# A helical minibinder against a heavy-metal-associated domain

An arginine stood out from a helix of the target, a few residues past the two closely spaced cysteines typical of its family. The target was a heavy-metal-associated domain-containing protein from an uncultured Duncaniella sp., and the binder was an 85-residue helical miniprotein.

Target sequence: MTFKVSGMACVHCRNRVADAVSKVCGVESADVDLGKATLTVSGDMDSDAVMEAVRVAGYEIEPVEPA

Starting binder: SAELEALARELERGNPEQRRQGAELVEEFRQLARESDAFQEQLIAAYAAGDPREARRTRRQQRRADAQMGRVWARMERLAERINS

In silico complex, binder last:
């Protein structure tokens, strides 16, 4: 499951997002790509909970639409 | 962060002037990181208080600190490139 994340300016931001998402119930992995501005999450989790965790961390997030 | 400590170690490999520049940049990055984390705590508190005006203000402050951290990081990377060249 992949999301677009806006507002990450540096490695500190990336780490903040990764930490926040890793605490969401059911998340097994979170991979943040600073250059592409994406978050990729695996596990059995609620996508709305992931997006809320990122917004509370101070960033904008939206799901990536399938083609 | 592990990435900051790794970059700081690279910057210590330079000549005395490069090491002074690197130490200043690393300290500036650490100070900005502390400011950004403080804004993060304020942002969480604003959400808990249901205060959207404070949340927007604090998020802008956090974004500014984060942007400055990105500029400082780029300067550290350029210095490390010179050291390694």
């Amino acid at each position: 499951m992949t999301f677009k994340v806006s507002g990450m300016a540096c490695v500190h931001c990336r780490n903040r997002v990764a930490d926040a998402v890793s605490k969401v119930c059911g998340v097994e992995s979170a991979d943040v790509d600073l250059g592409k501005a994406t978050l990729t999450v695996s596990g059995d989790m609620d996508s709305d909970a992931v997006m809320e965790a990122v917004r509370v961390a101070g960033y904008e997030i939206e799901p990536v639409e399938p083609a | 962060s592990a990435e900051l400590e790794a970059l700081a170690r690279e910057l210590e490999r330079g000549n005395p002037e490069q090491r002074r520049q690197g130490a200043e940049l690393v300290e500036e990055f650490r100070q900005l990181a502390r400011e950004s984390d403080a804004f993060q705590e304020q942002l969480i508190a604003a959400y808990a208080a249901g205060d959207p005006r404070e949340a927007r203000r604090t998020r802008r402050q956090q974004r500014r600190a984060d942007a400055q951290m990105g500029r400082v990081w780029a300067r550290m990377e350029r210095l490390a490139e010179r050291i390694n060249s």

That arginine, R16, lay between two patches of the target, one running from A9 to N15 and the other from R55 to Y59. The binder's second and third helices supplied most of the starting contacts, and its first helix reached the target's R14 and N15.

All structures here, and every gain, loss or tie, were computed rather than measured. Each mutant was made from the template, meaning the best design up to that point, and compared with it. All substitutions were in the binder.

## The backbone at target V56 and A57

Q40->I + Q62->I made the modelled interaction much weaker. In the starting binder, Q40 had rested against the target's R16 and A57 and hydrogen bonded to the backbone of V56, while Q62 had bonded to the backbone of A57. Isoleucine side chains can make neither bond, and the mutant could not be placed reliably on the target. Leaving those backbone groups without partners may have been costly.

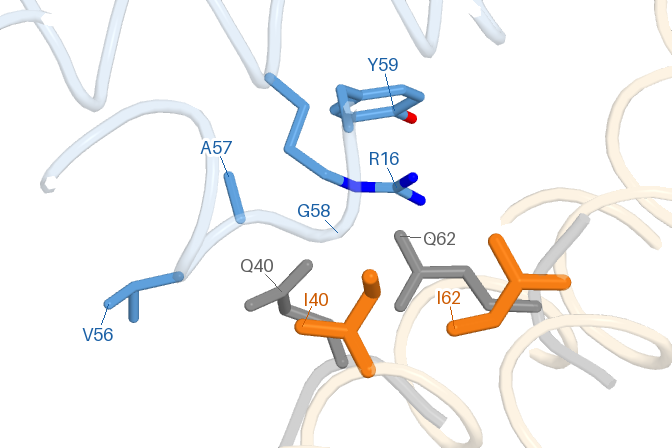
Q40->I + Q62->I beside target R16, V56 and A57, with old side chains in gray, new ones in orange and target residues in blue. Dashes in these pictures mark polar contacts in a single prediction; some don't hold up in repeat predictions, and the text doesn't count them.

Q40->M + Q62->N scored far below the template, again without a dependable docked structure. Methionine has roughly the reach of glutamine but lacks its amide, whereas asparagine keeps the amide on a shorter stem. Both length and polarity may have mattered here, although the paired changes could not be separated.

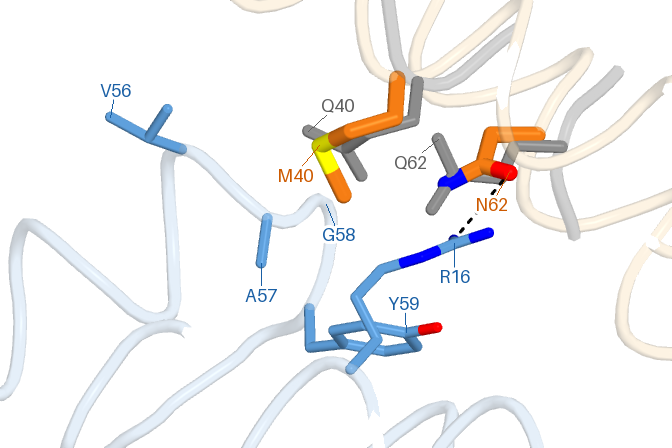
Q40->M + Q62->N with target R16, V56 and A57.

## The cysteine region and its neighbours

W73->Q was predicted to improve binding. The tryptophan, on the third helix, had simply leaned on the target's V11. Glutamine kept that contact, added one with C10 and hydrogen bonded to the V11 backbone. Elsewhere, binder F29 came to lie against target H12, and binder R63 formed a salt bridge with target E60. A slender polar side chain seemed to suit this exposed backbone better than a broad ring, and the mutant became the template.

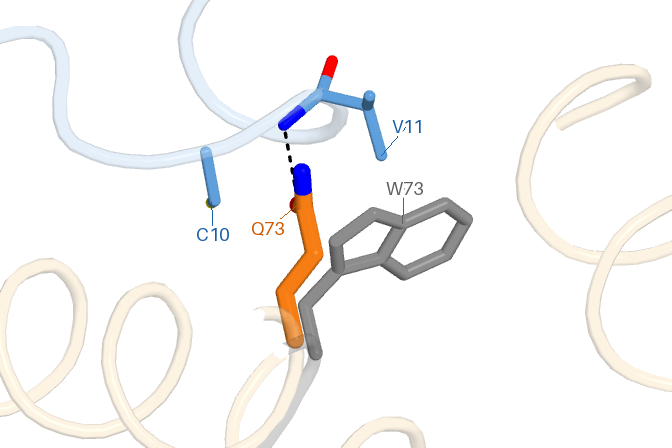
W73->Q next to target C10 and V11.

With S1->D, the modelled interaction got weaker. The binder's first residue had only grazed the target's V11 and N15, and aspartate made a hydrogen bond to N15. That gain did not explain the decline, though a bond at a mobile, solvent-exposed chain end may be worth little. S1 was retained.

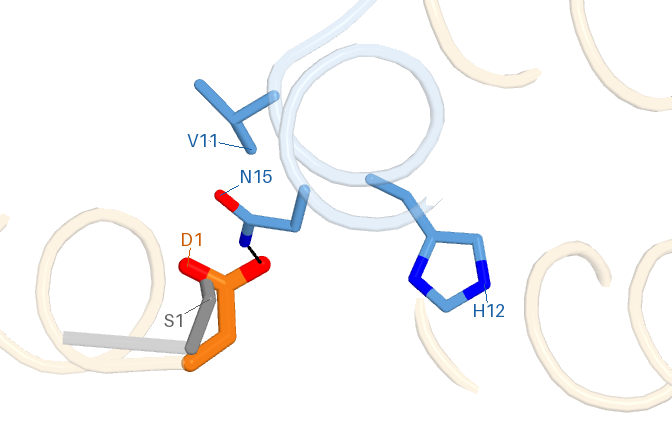
S1->D near target V11, H12 and N15.

A67->R left predicted binding about the same. Alanine had only brushed the target's A9, and arginine did no more. This spot on the third helix apparently had room for a long charged side chain but offered it no partner, and the template kept alanine.

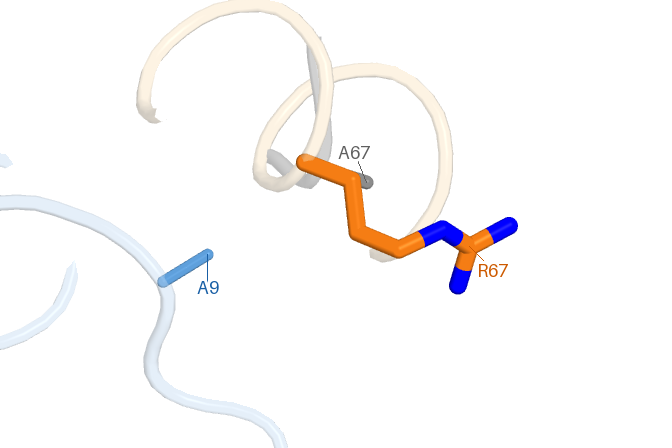
A67->R alongside target A9.

## Around target R16 and the flanking patches

L43->F + Q62->E was predicted to impair binding severely. Binder L43 had lightly touched the target's V56, A57 and G58, while phenylalanine reached only V56. At position 62, glutamate traded the bond to the A57 backbone for a salt bridge with target R16. Binder Q40 moved its hydrogen bond from the V56 backbone to that of A57 and stopped packing on A57, and binder Y47 lost its bond to the target's R55 backbone. The new charge pair did not appear to make up for this rearrangement, to which either substitution could have contributed.

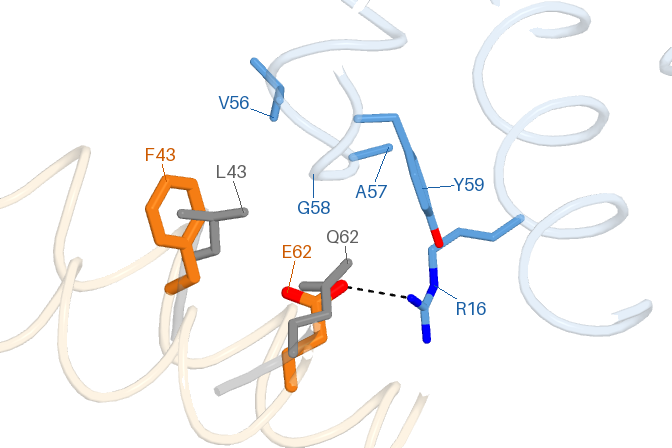
L43->F + Q62->E with target R16 and V56 through Y59.

The modelled interaction became far weaker with S36->N + G70->V, and no convincing complex emerged. Binder S36 had hydrogen bonded to the target's R16, and binder G70 had sat just within reach of A9 and C10. Both replacements were larger, so crowding at either site was a plausible cause.

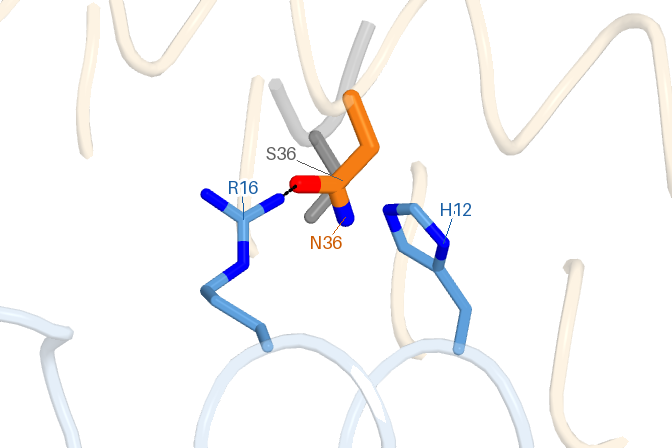
S36->N beside target H12 and R16.

T58->V + Q73->W scored below the template. Binder position 58 had no lasting contact with the target as threonine or as valine. The returning tryptophan touched only target V11, giving up the glutamine's contact with C10 and its backbone hydrogen bond. This agreed with the earlier single substitution at 73, though a cost from valine could not be excluded.

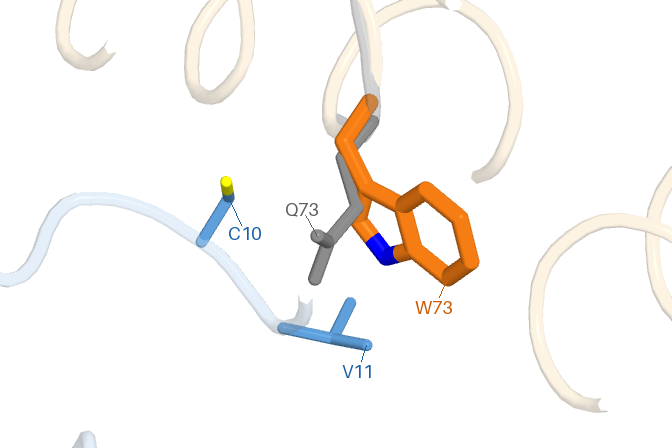
Q73->W next to target C10 and V11.

For D37->P + Y47->M, predicted binding was greatly impaired, and the binder's placement became uncertain. Binder D37 had made a hydrogen bond to the target's H12 and a salt bridge to R16. Binder Y47 had lain against target V56 and bonded to the R55 backbone. The substitutions removed both polar groups, and proline, which lacks a backbone NH, may also have distorted the second helix.

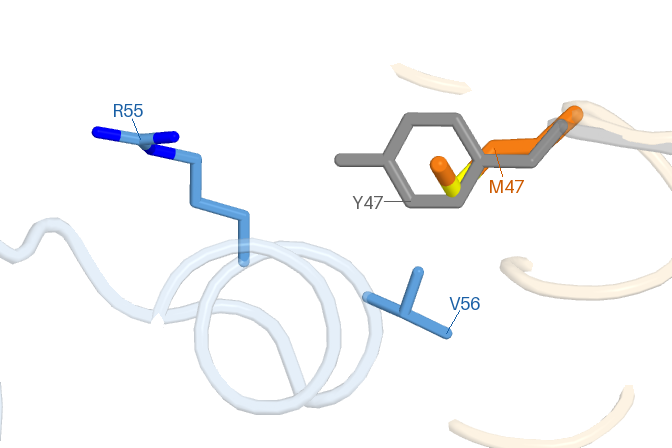
Y47->M near target R55 and V56.

S36->D + G70->R weakened the modelled interaction sharply, leaving no trustworthy binding mode. Aspartate might have been expected to pair with the target's R16, to which serine had hydrogen bonded, but binder D37 and D66 already did so. Arginine, meanwhile, put a long side chain where glycine had approached target A9 and C10. Excess local charge or lack of room could each have been responsible.

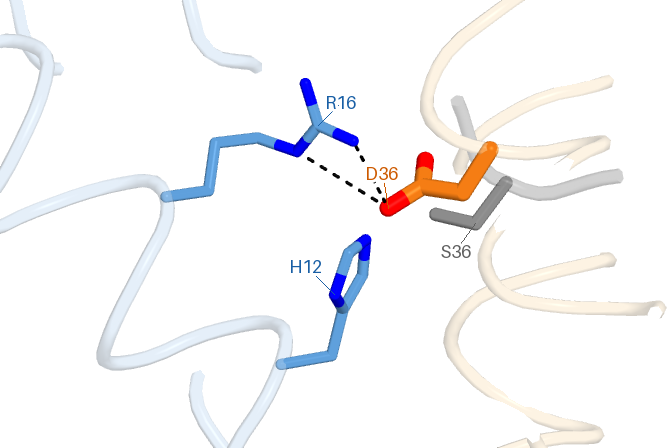
D36 in place of serine (S36->D), with target H12 and R16.

## The first helix and the interface margins

E3->M + F29->H scored far below the template. Methionine preserved binder E3's packing against the target's V11 but not its salt bridge with R14. Binder F29 had covered target C10 and H12, whereas the smaller, more polar histidine held no stable contact. Binder Q62 also lost its bond to the A57 backbone, and Q73 its packing on C10 and V11, suggesting that the disturbance spread across the interface.

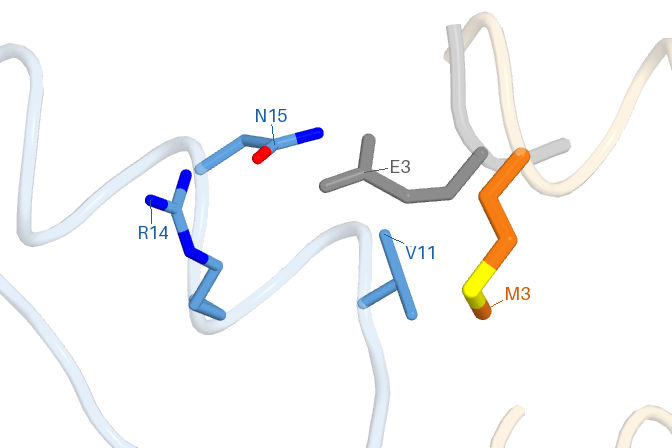
E3->M with target V11, R14 and N15.

L11->I was essentially neutral for predicted binding. Neither side chain at this position on the binder's first helix engaged the target consistently, and swapping one hydrophobic isomer for another apparently mattered little. Leucine stayed in the template.

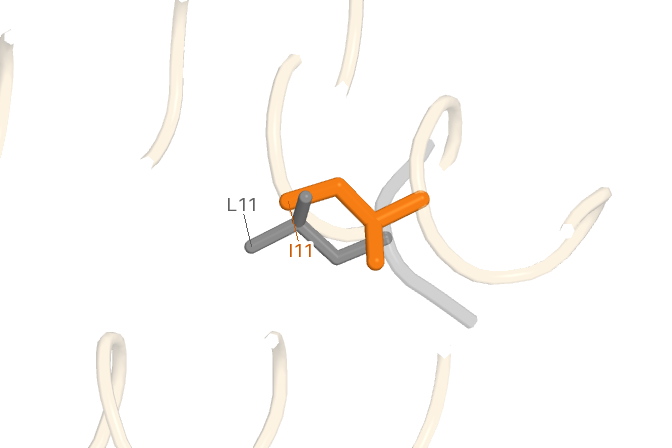
L11->I, with no target residue close enough to be drawn.

E54->R + R63->S made the modelled interaction stronger. Binder position 54, on the third helix, had no persistent target contact before or after. Serine at 63 gave up the salt bridge with the target's E60 and formed nothing in its place. The contacts did not account for the gain, but they did suggest that this bridge was dispensable. Both substitutions were carried into the template.

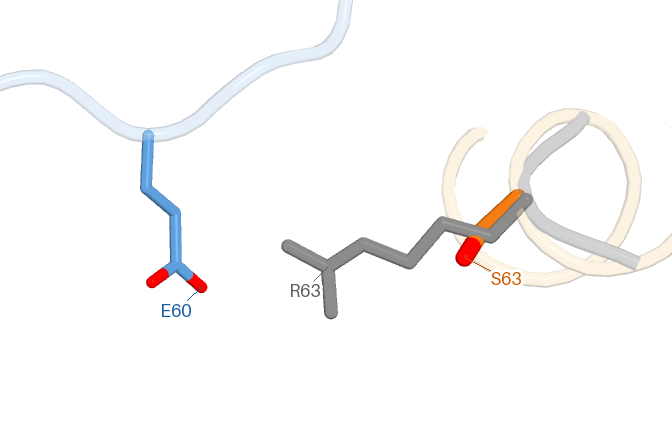
R63->S near target E60.

## Contacts at the two ends of the site

Q40->H + I44->V was predicted to impair binding. Histidine still packed against the target's R16 and A57, but the glutamine's hydrogen bond to the V56 backbone was gone. Binder position 44 only skimmed V56 with either side chain. The missing bond was the most visible difference, perhaps because a rigid ring could not aim its donor as glutamine did, but the valine's share was unknown.

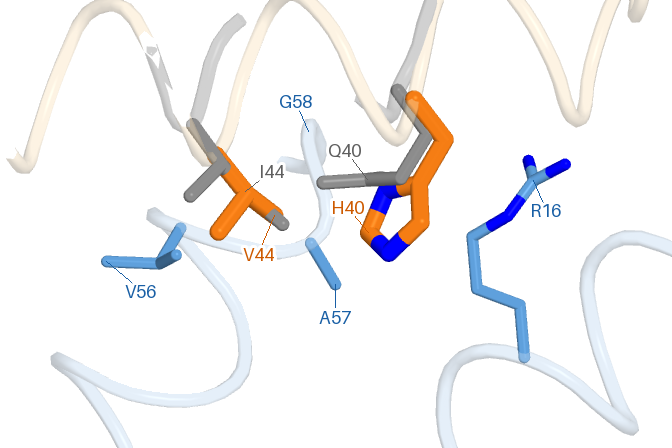
Q40->H + I44->V with target R16, V56, A57 and G58.

E3->W + G70->Y scored far below the template, and the complex could not be modelled with confidence. Binder E3 had packed against the target's V11 and R14 and paired with the R14 charge, a pairing that tryptophan cannot make. Tyrosine added a large ring facing target A9 and C10. Valine, arginine and tyrosine at 70 had now all accompanied the loss of a clear binding mode, which hinted at a tight space, although each came with another substitution.

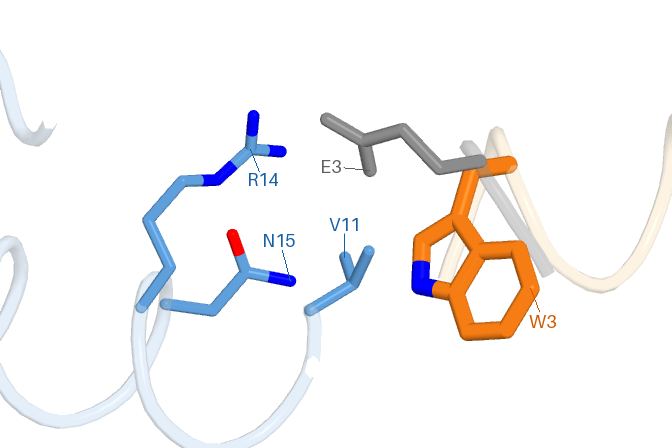
E3->W beside target V11, R14 and N15.

Under Q40->H + Q73->W, the modelled interaction got much weaker. Histidine kept the packing on target R16 and A57 and this time bonded to the A57 backbone, in place of the glutamine's bond to V56. Tryptophan retained only the contact with target V11, and binder F29 came off target H12. Each substitution had already appeared in a mutant that scored below its template, and the larger drop here was consistent with their costs adding up.

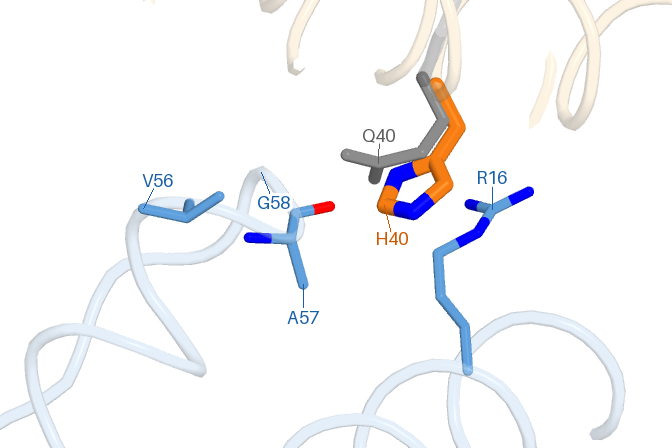
Q40->H with target R16, V56, A57 and G58.

L4->I + R59->L was predicted to improve binding. On the first helix, isoleucine packed against the target's V11, which leucine had not steadily reached. On the third, binder L59 lay against target G58, as arginine had. Binder S36 regained a backbone hydrogen bond to target R16, while F29 lost its contact with H12. Extra nonpolar cover for V11 may have helped, as may an uncharged side chain over the glycine, but neither was tested alone. The pair joined the template.

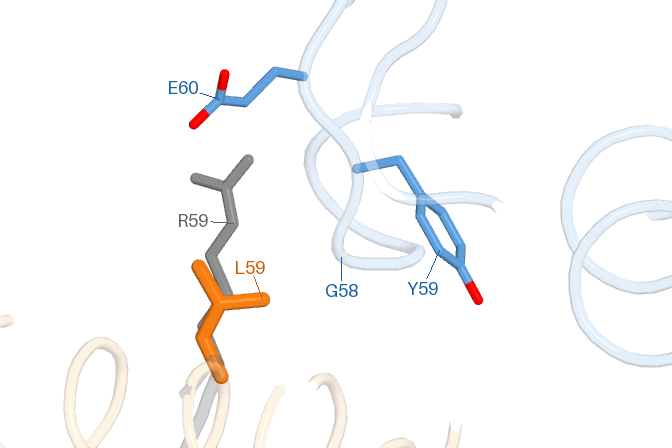
R59->L next to target G58, Y59 and E60.

A65->V scored below the template. Neither residue at this binder position made a sustained contact with the target, so the interface offered no explanation. Valine is less comfortable in a helix than alanine and might have unsettled the stretch carrying Q62 and D66. Alanine was kept.

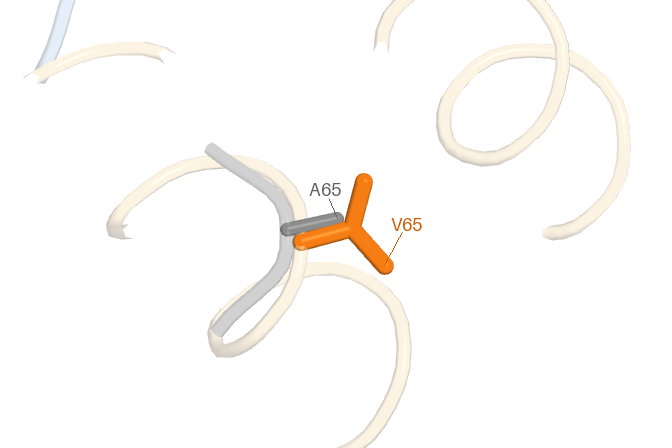
A65->V, with no target residue near enough to show.

## The interface as a whole

The best design carried L4->I + E54->R + R59->L + R63->S + W73->Q. It scored far above the starting binder, and its interface was predicted with confidence.

Final binder: SAEIEALARELERGNPEQRRQGAELVEEFRQLARESDAFQEQLIAAYAAGDPRRARRTLRQQSRADAQMGRVQARMERLAERINS

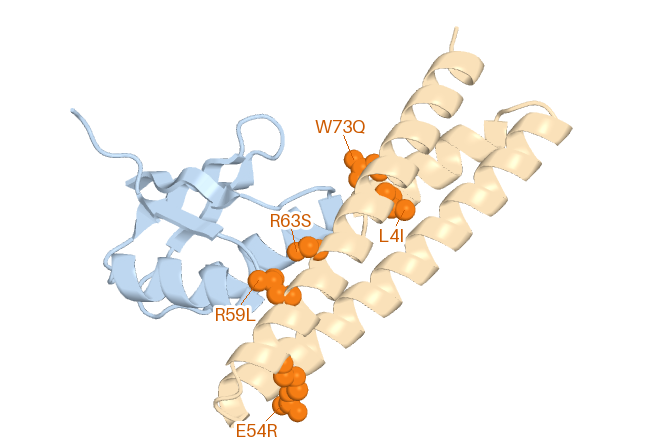
The final complex, with the target in pale blue, the binder in pale orange and side chains that differ from the start as orange spheres.

The predictions favored a polar cradle for the target's R16, with binder D37 and D66 supplying salt bridges and the small S36 a hydrogen bond. D37 also bonded to target H12, and D66 to target Y59. Binder E3 provided a further acidic partner for target R14.

They also favored glutamines that reached the target's backbone: binder Q40 to V56, Q62 to A57 and Q73 to V11. Only the preference at 73, over tryptophan, was isolated by a single substitution. Nonpolar packing surrounded these bonds, with binder I4 on target V11, F29 on C10, A33 on H12, M69 on C10 and H12, Y47 on V56 and L59 on G58.

Mostly on the evidence of paired substitutions, the predictions argued against replacing those glutamines, enlarging S36 or G70, putting proline at 37, or giving up the acid at 3 and the phenylalanine at 29. They did not reliably reward extra salt bridges or a hydrogen bond at the chain end. The favored binder kept its acids on the target's arginines and its amides on the exposed backbone, and left room beside the cysteine loop.